# Mutational series of a nanobody against a YdhG-like domain-containing protein

The target is a YdhG-like domain-containing protein from Pseudomonadota.

Target sequence: MRKTEDAVLALLEDIGSTHGHLLQVVQRVRQVVEECCGTVAESVKYGGILFSRVAPFCGVYAYTGHVSVEFGQGYLFDDPHGVLEGSGKFRRHIKLLTLADVQDKQLADYVRQALKH

Starting nanobody, numbered sequentially along the chain: ELQLVESGGGLVQAGGSLTVSCAASGFTLKLFYTGWSRQAPGKERELVAGISLRGSKTYADTVKGRFTISRDNAKNTLYLQMNSLKPEDTAMYYCARSYLQPTTLSDFRYWGQGTQVTVSG

All structures and binding effects described here come from computation rather than measurement.

(1) The mutation Y99F lies in CDR3. Binder Tyr99 rests against the helical target residues Gln27, Arg30, Gln31 and Glu34, with a backbone hydrogen bond to Gln27 and another hydrogen bond to Glu34. Applied to the starting design, Y99F is predicted to favor binding, and this mutant becomes the baseline. Phe99 keeps the packing and the backbone bond but loses the bond to Glu34. The ring appears to be what matters, and the tyrosine hydroxyl may not repay the cost of shedding its water.

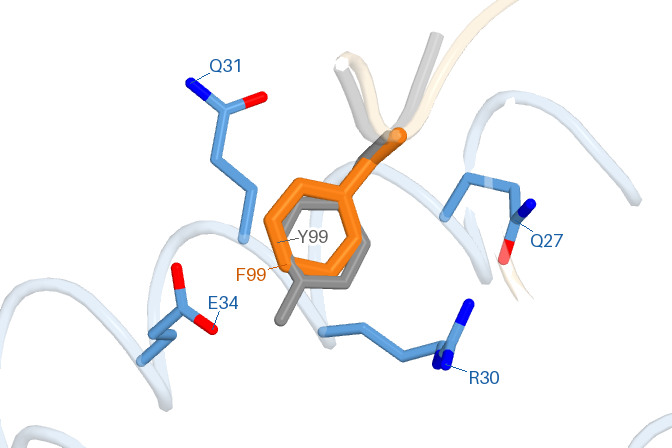
Y99F (old side chain gray, new orange) with target Gln27, Arg30, Gln31 and Glu34 (blue). These views use one predicted model apiece and draw its polar contacts as dashes; a bond that most other predictions lack is treated as absent in the text.

(2) F99Q replaces the ring lying on target Gln27, Arg30, Gln31 and Glu34 with a flexible amide. It probably impairs binding severely, according to the model, and the baseline is kept. The mutant cannot be placed reliably on the target. A plausible reason is that glutamine lacks a broad nonpolar face to cover the aliphatic parts of these side chains.

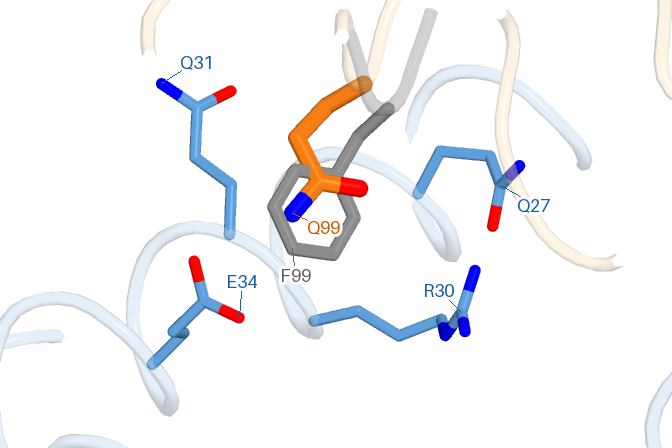
F99Q, superposed on the baseline pose, with target Gln27, Arg30, Gln31 and Glu34.

(3) F99P introduces proline where binder Phe99 covers the target helix and forms a backbone hydrogen bond to its Gln27. If this mutation is made, predicted binding is much poorer, so Phe99 stays. No dependable complex emerges. Proline removes both the aromatic ring and the backbone amide hydrogen, and it may also distort CDR3.

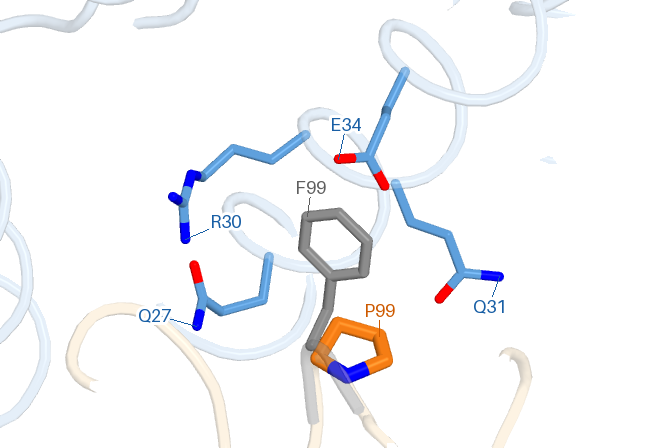
F99P with target Gln27, Arg30, Gln31 and Glu34.

(4) F99V puts a small branched hydrophobe in place of the ring that reaches from target Gln27 to Glu34. One would expect this mutant to bind far more weakly than the baseline, and it is not retained. Its contacts are uncertain. Hydrophobicity alone seems insufficient, perhaps because valine is too short to span successive turns of the helix.

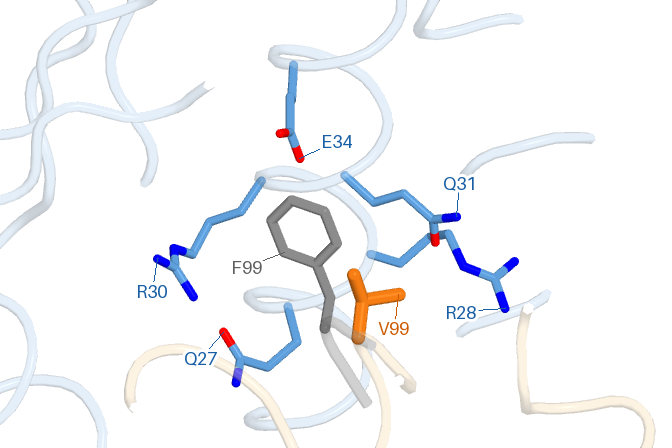
F99V with target Gln27, Arg28, Arg30, Gln31 and Glu34.

(5) F32V shrinks a CDR1 residue that only grazes target Arg30. The mutation is computed to be roughly binding-neutral, and the baseline is unchanged. Val32 has no persistent target contact. In CDR2, Leu53 loses its packing against target Leu12, and Arg54 its hydrogen bond to target Ser17. These contacts, like that of the Phe32 ring, apparently contribute little.

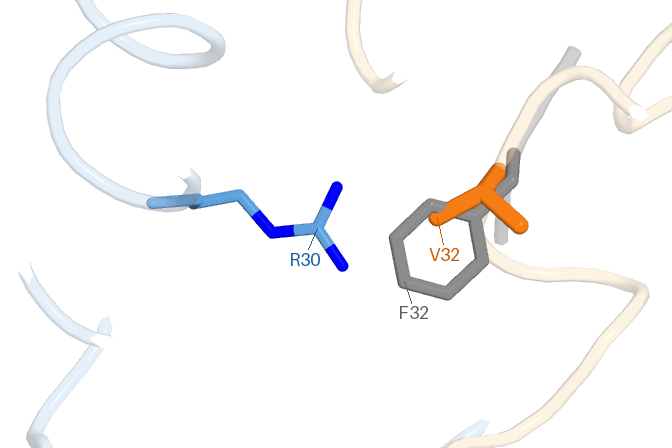
F32V with target Arg30.

(6) R97T and L100T are made together in CDR3. Binder Arg97 forms a salt bridge with target Glu34, while binder Leu100 sits against target Gln24, Arg28 and Leu99. The pair is predicted to impair binding greatly and is not carried forward. The binding mode is unresolved. Threonine offers neither arginine's charge nor leucine's nonpolar reach, but the two effects cannot be separated.

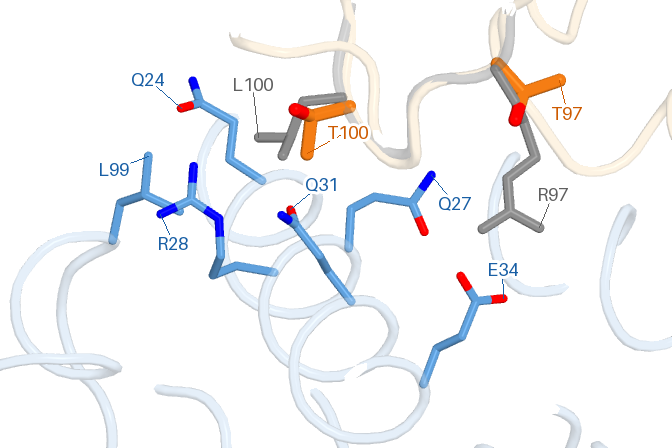
R97T and L100T, superposed on the baseline pose, with target Gln24, Gln27, Arg28, Gln31, Glu34 and Leu99.

(7) R109S replaces the CDR3 arginine that pairs with target Glu35. With this mutation, binding is expected to be poorer, and the baseline keeps Arg109. Ser109 makes no salt bridge and merely brushes target Glu34. The loss suggests that a long, positively charged side chain suits this acidic part of the helix.

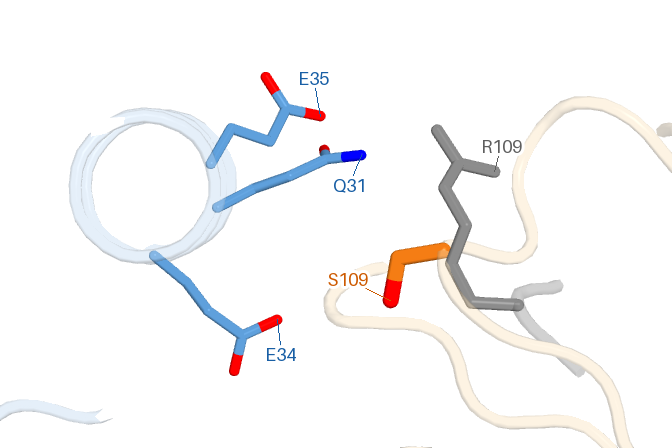
R109S with target Gln31, Glu34 and Glu35.

(8) K30M in CDR1 is combined with R109D in CDR3. Binder Lys30 forms a salt bridge with target Asp6 and leans on target Leu9, and binder Arg109 pairs with target Glu35. One would expect the double mutant to bind much more weakly, and the baseline stands. No reliable structure is obtained. Both salt bridges become impossible, and Asp109 may be repelled by the target's glutamates, although each mutation's share is unknown.

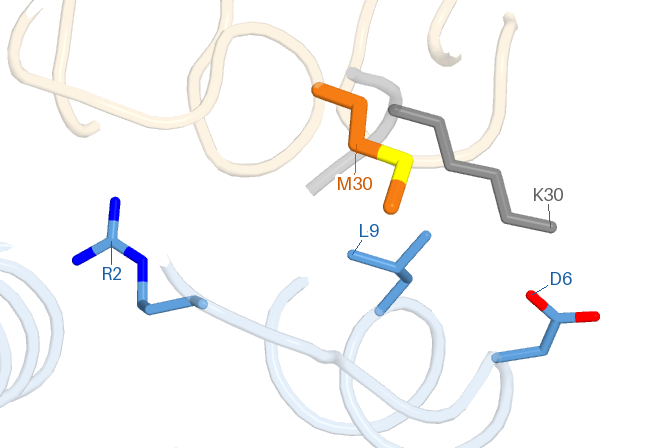
K30M with target Arg2, Asp6 and Leu9.

(9) F99D places a carboxylate where the binder's ring meets target Gln27, Arg30, Gln31 and Glu34. Applied to the baseline, it strongly disfavors predicted binding and is set aside. The model settles on no clear arrangement. Aspartate presumably gives up most of the packing surface while bringing a negative charge near target Glu34.

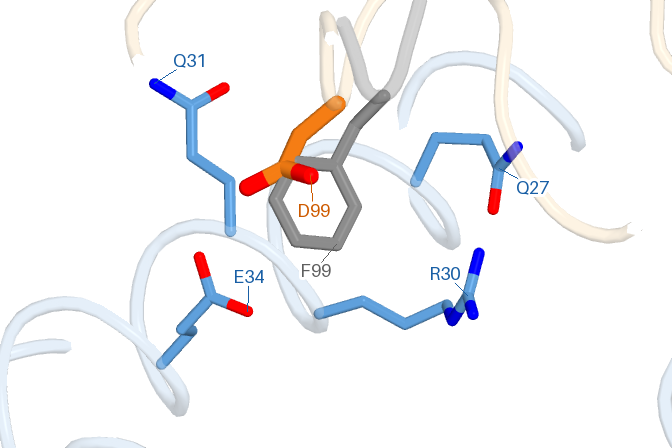
F99D, superposed on the baseline pose, with target Gln27, Arg30, Gln31 and Glu34.

(10) T28D alters CDR1, where Thr28 both touches and hydrogen-bonds to target Glu5. By prediction, the mutation probably impairs binding, and it is not adopted. Asp28 contacts target Met1 and Glu5, but the hydrogen bond is gone and its carboxylate lies close to that of Glu5. Repulsion between the like charges is the likely cause.

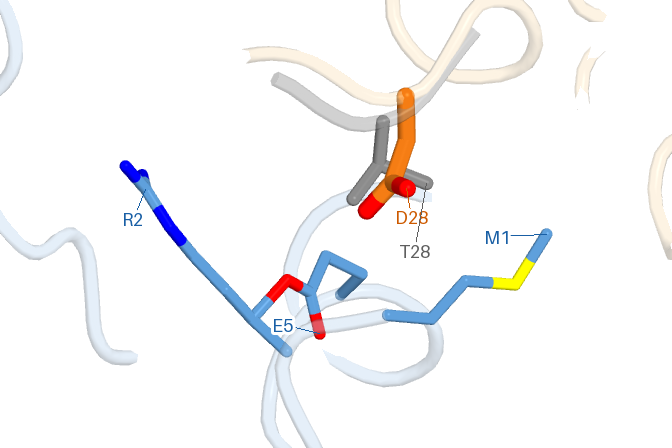
T28D with target Met1, Arg2 and Glu5.

(11) F99I and L100V change adjacent CDR3 residues. Phe99 covers target Gln27, Arg30, Gln31 and Glu34, and Leu100 meets target Gln24, Arg28 and Leu99. If both mutations are made, modelled binding is far poorer, so neither is kept. The new contacts cannot be assigned with confidence. Two smaller, β-branched side chains may cover the helix poorly, in line with F99V, but the effect of L100V alone is unknown.

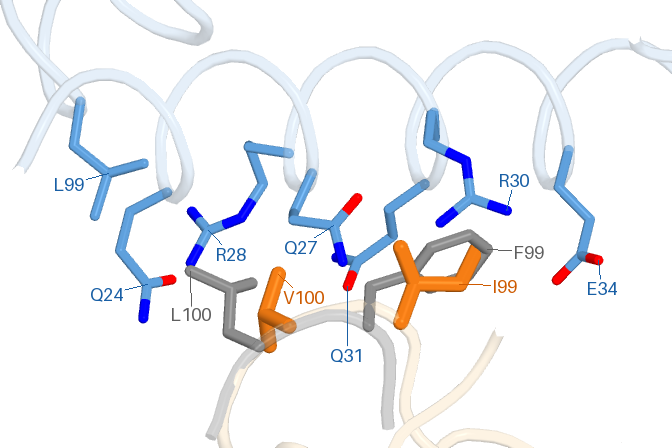
F99I and L100V with target Gln24, Gln27, Arg28, Arg30, Gln31, Glu34 and Leu99.

(12) L31I exchanges a CDR1 leucine for its isomer. Binder Leu31 nestles against target Glu5, Val8 and Leu9 and makes a backbone hydrogen bond to target Arg30. The mutant would be expected to bind far more weakly than the baseline, which keeps Leu31. Its position on the target is uncertain. Since size and hydrophobicity hardly change, the site probably selects for shape and tolerates a branch next to the backbone poorly.

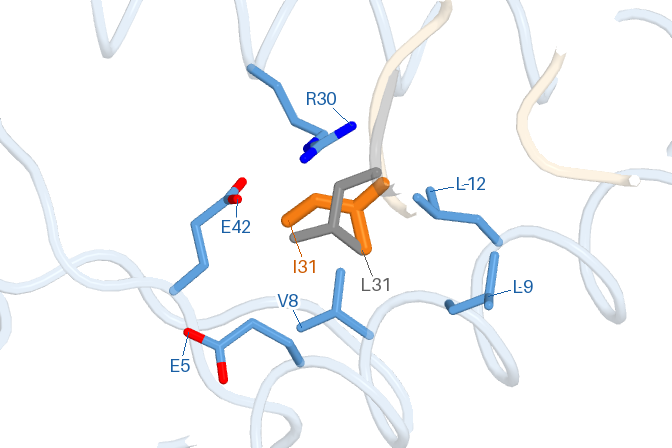
L31I with target Glu5, Val8, Leu9, Leu12, Arg30 and Glu42.

(13) T28A trims the CDR1 threonine that lies against target Glu5 and hydrogen-bonds to it. The mutation is computed to favor binding and joins Y99F in the baseline. Ala28 still touches Glu5, without the hydrogen bond. That bond may be worth little in competition with water, whereas a methyl group keeps the contact with no hydroxyl to desolvate.

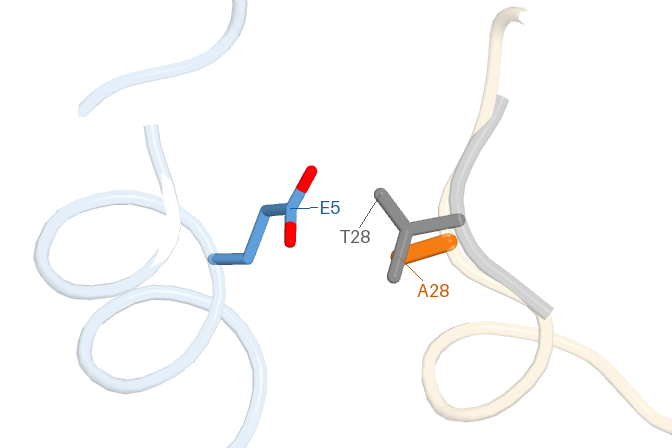
T28A with target Glu5.

(14) R97W substitutes a bulky aromatic residue for the CDR3 arginine that pairs with target Glu34. It is predicted to impair binding severely, and Arg97 is retained. No trustworthy pose is found. Tryptophan cannot form the salt bridge and may also crowd the loop. The result agrees with mutant 6, which likewise lacks this charge.

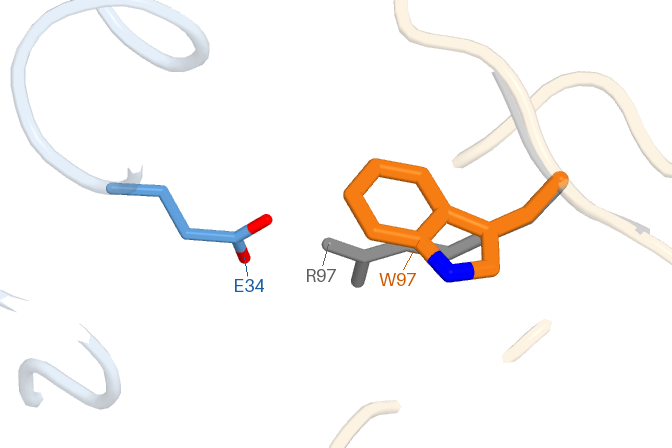
R97W, superposed on the baseline pose, with target Glu34.

(15) T34M in CDR1 and K57T in CDR2 change two binder residues with no sustained target contact. If both are made, binding is predicted to be better, and the pair enters the baseline. Neither Met34 nor Thr57 steadily touches the target, so the contacts do not explain the gain. An indirect effect on the loops is possible, and neither mutation can be credited alone.

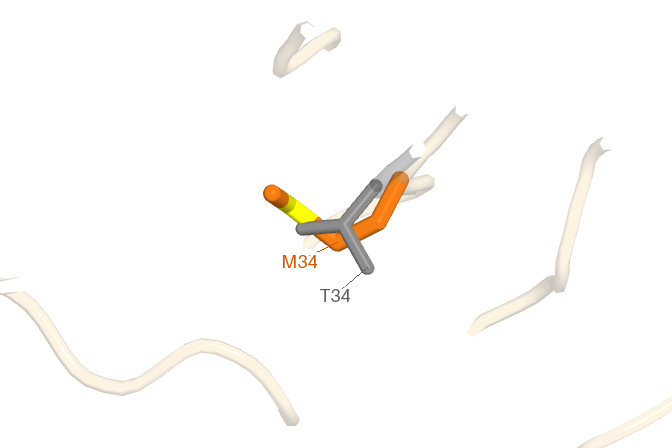
T34M, with no target residue near enough to be shown.

(16) L31Y enlarges the CDR1 residue that rests on target Val8 and Leu9 and has a backbone hydrogen bond to target Arg30. One would expect much weaker binding than for the baseline, and the mutant is dropped. Its interface cannot be modelled reliably. The phenol ring may be too large or too polar, which, together with L31I, suggests a site closely fitted to leucine.

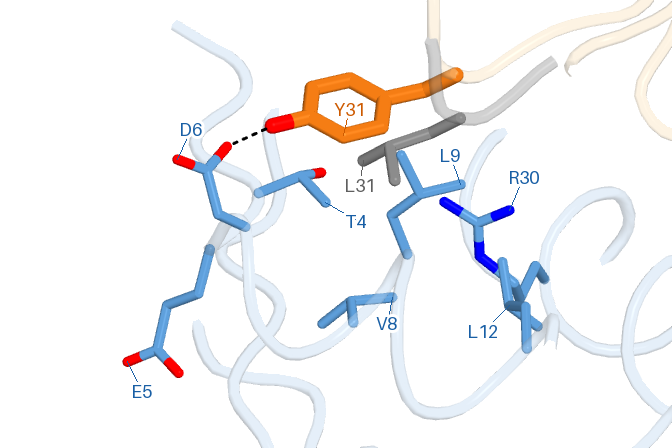
L31Y with target Thr4, Glu5, Asp6, Val8, Leu9, Leu12 and Arg30.

(17) F99W and S106N both lie in CDR3. Phe99 contacts target Gln27, Arg30, Gln31 and Glu34, whereas Ser106 has no lasting partner on the target. Applied to the baseline, the pair strongly disfavors computed binding and is not kept. Trp99 retains the same partners and the backbone bond to Gln27, and Asn106 gains none, but binder Leu100 loses contact with target Arg28. The larger ring may displace its neighbor, although S106N could also contribute.

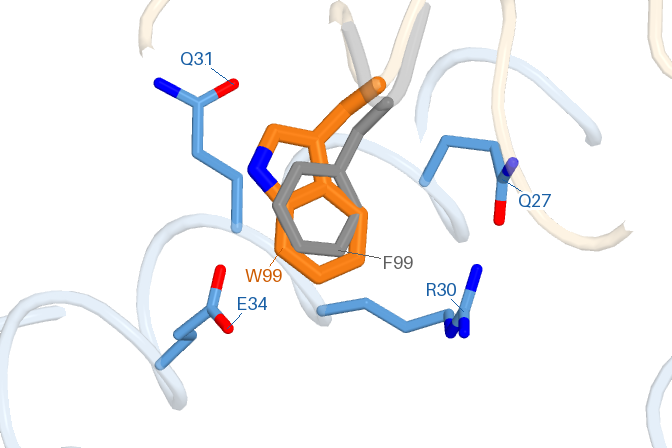
F99W in mutant 17, with target Gln27, Arg30, Gln31 and Glu34.

(18) A28S is paired with F99W, changing the alanine beside target Glu5 and the ring on target Gln27, Arg30, Gln31 and Glu34. The combination is expected to impair binding greatly, and the baseline stands. Ser28 hydrogen-bonds to Glu5, Trp99 keeps the ring's contacts, and binder Tyr110 gains a hydrogen bond to Glu34. However, binder Leu100 again parts from target Arg28, and binder Arg109 no longer lies against target Gln31. Tryptophan is a plausible common cause in mutants 17 and 18, though neither isolates it.

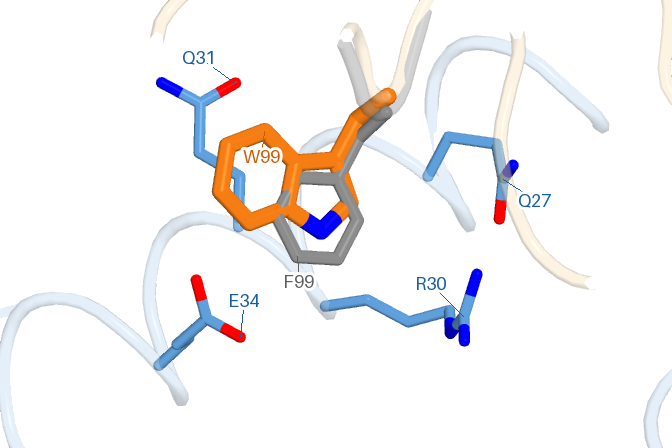
F99W in mutant 18, with target Gln27, Arg30, Gln31 and Glu34.

(19) A28N replaces the CDR1 methyl group that touches target Glu5 with an amide side chain. If it is made, predicted binding is poorer, so Ala28 stays. Asn28 both contacts and hydrogen-bonds to Glu5, while binder Lys30 loses its own contact with that residue. As with threonine, the hydrogen bond seems not to offset the cost of a larger, polar group.

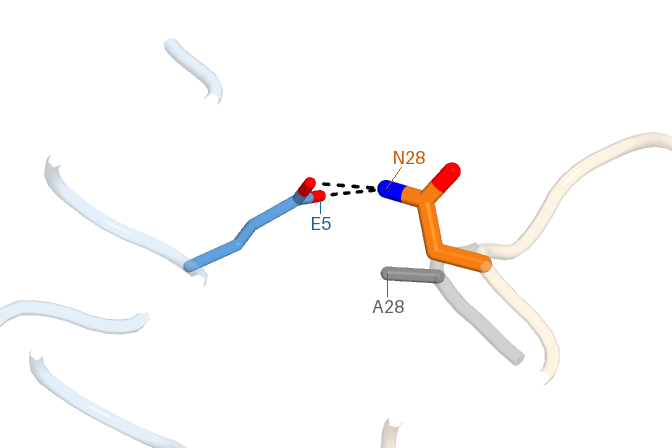
A28N with target Glu5.

The best design overall is mutant 15, which carries T28A, T34M, K57T and Y99F. It is predicted to bind far better than the starting nanobody, and its interface is modelled with moderate confidence.

Final sequence: ELQLVESGGGLVQAGGSLTVSCAASGFALKLFYMGWSRQAPGKERELVAGISLRGSTTYADTVKGRFTISRDNAKNTLYLQMNSLKPEDTAMYYCARSFLQPTTLSDFRYWGQGTQVTVSG

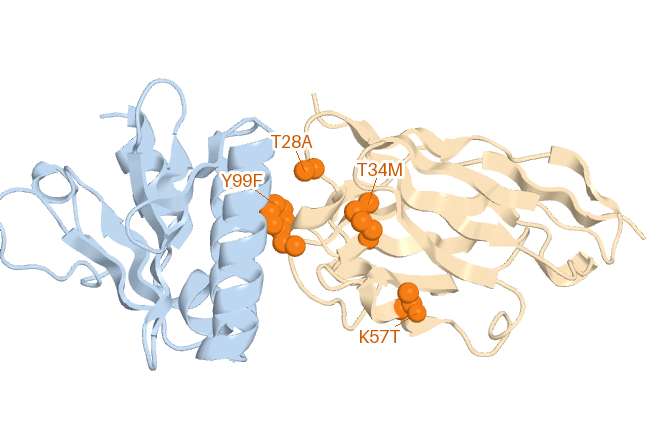
The final complex, with the target pale blue, the binder pale orange and the side chains that differ from the start as orange spheres.

The predictions favor a binder that lays well-fitted nonpolar side chains on the target's helices and flanks them with positive charges. At binder position 99, phenylalanine is preferred on target Gln27, Arg30, Gln31 and Glu34, with tyrosine next. Nonaromatic residues fare much worse there, as do both mutants containing tryptophan. Binder position 31 favors leucine over isoleucine or tyrosine against target Val8 and Leu9. Binder Leu100 extends the packing to target Gln24, Gln27, Arg28 and Leu99, although it is never varied alone.

Arginine is favored at binder positions 97 and 109, opposite target Glu34 and Glu35, and binder Lys30 may serve similarly at target Asp6. Beside target Glu5, binder position 28 does best with a small alanine. Binder Met34 and Thr57 are favored as a pair, without steady target contact. The predictions argue against removing the salt bridges, placing acidic residues near the target's glutamates, or giving up a close nonpolar fit for an extra hydrogen bond.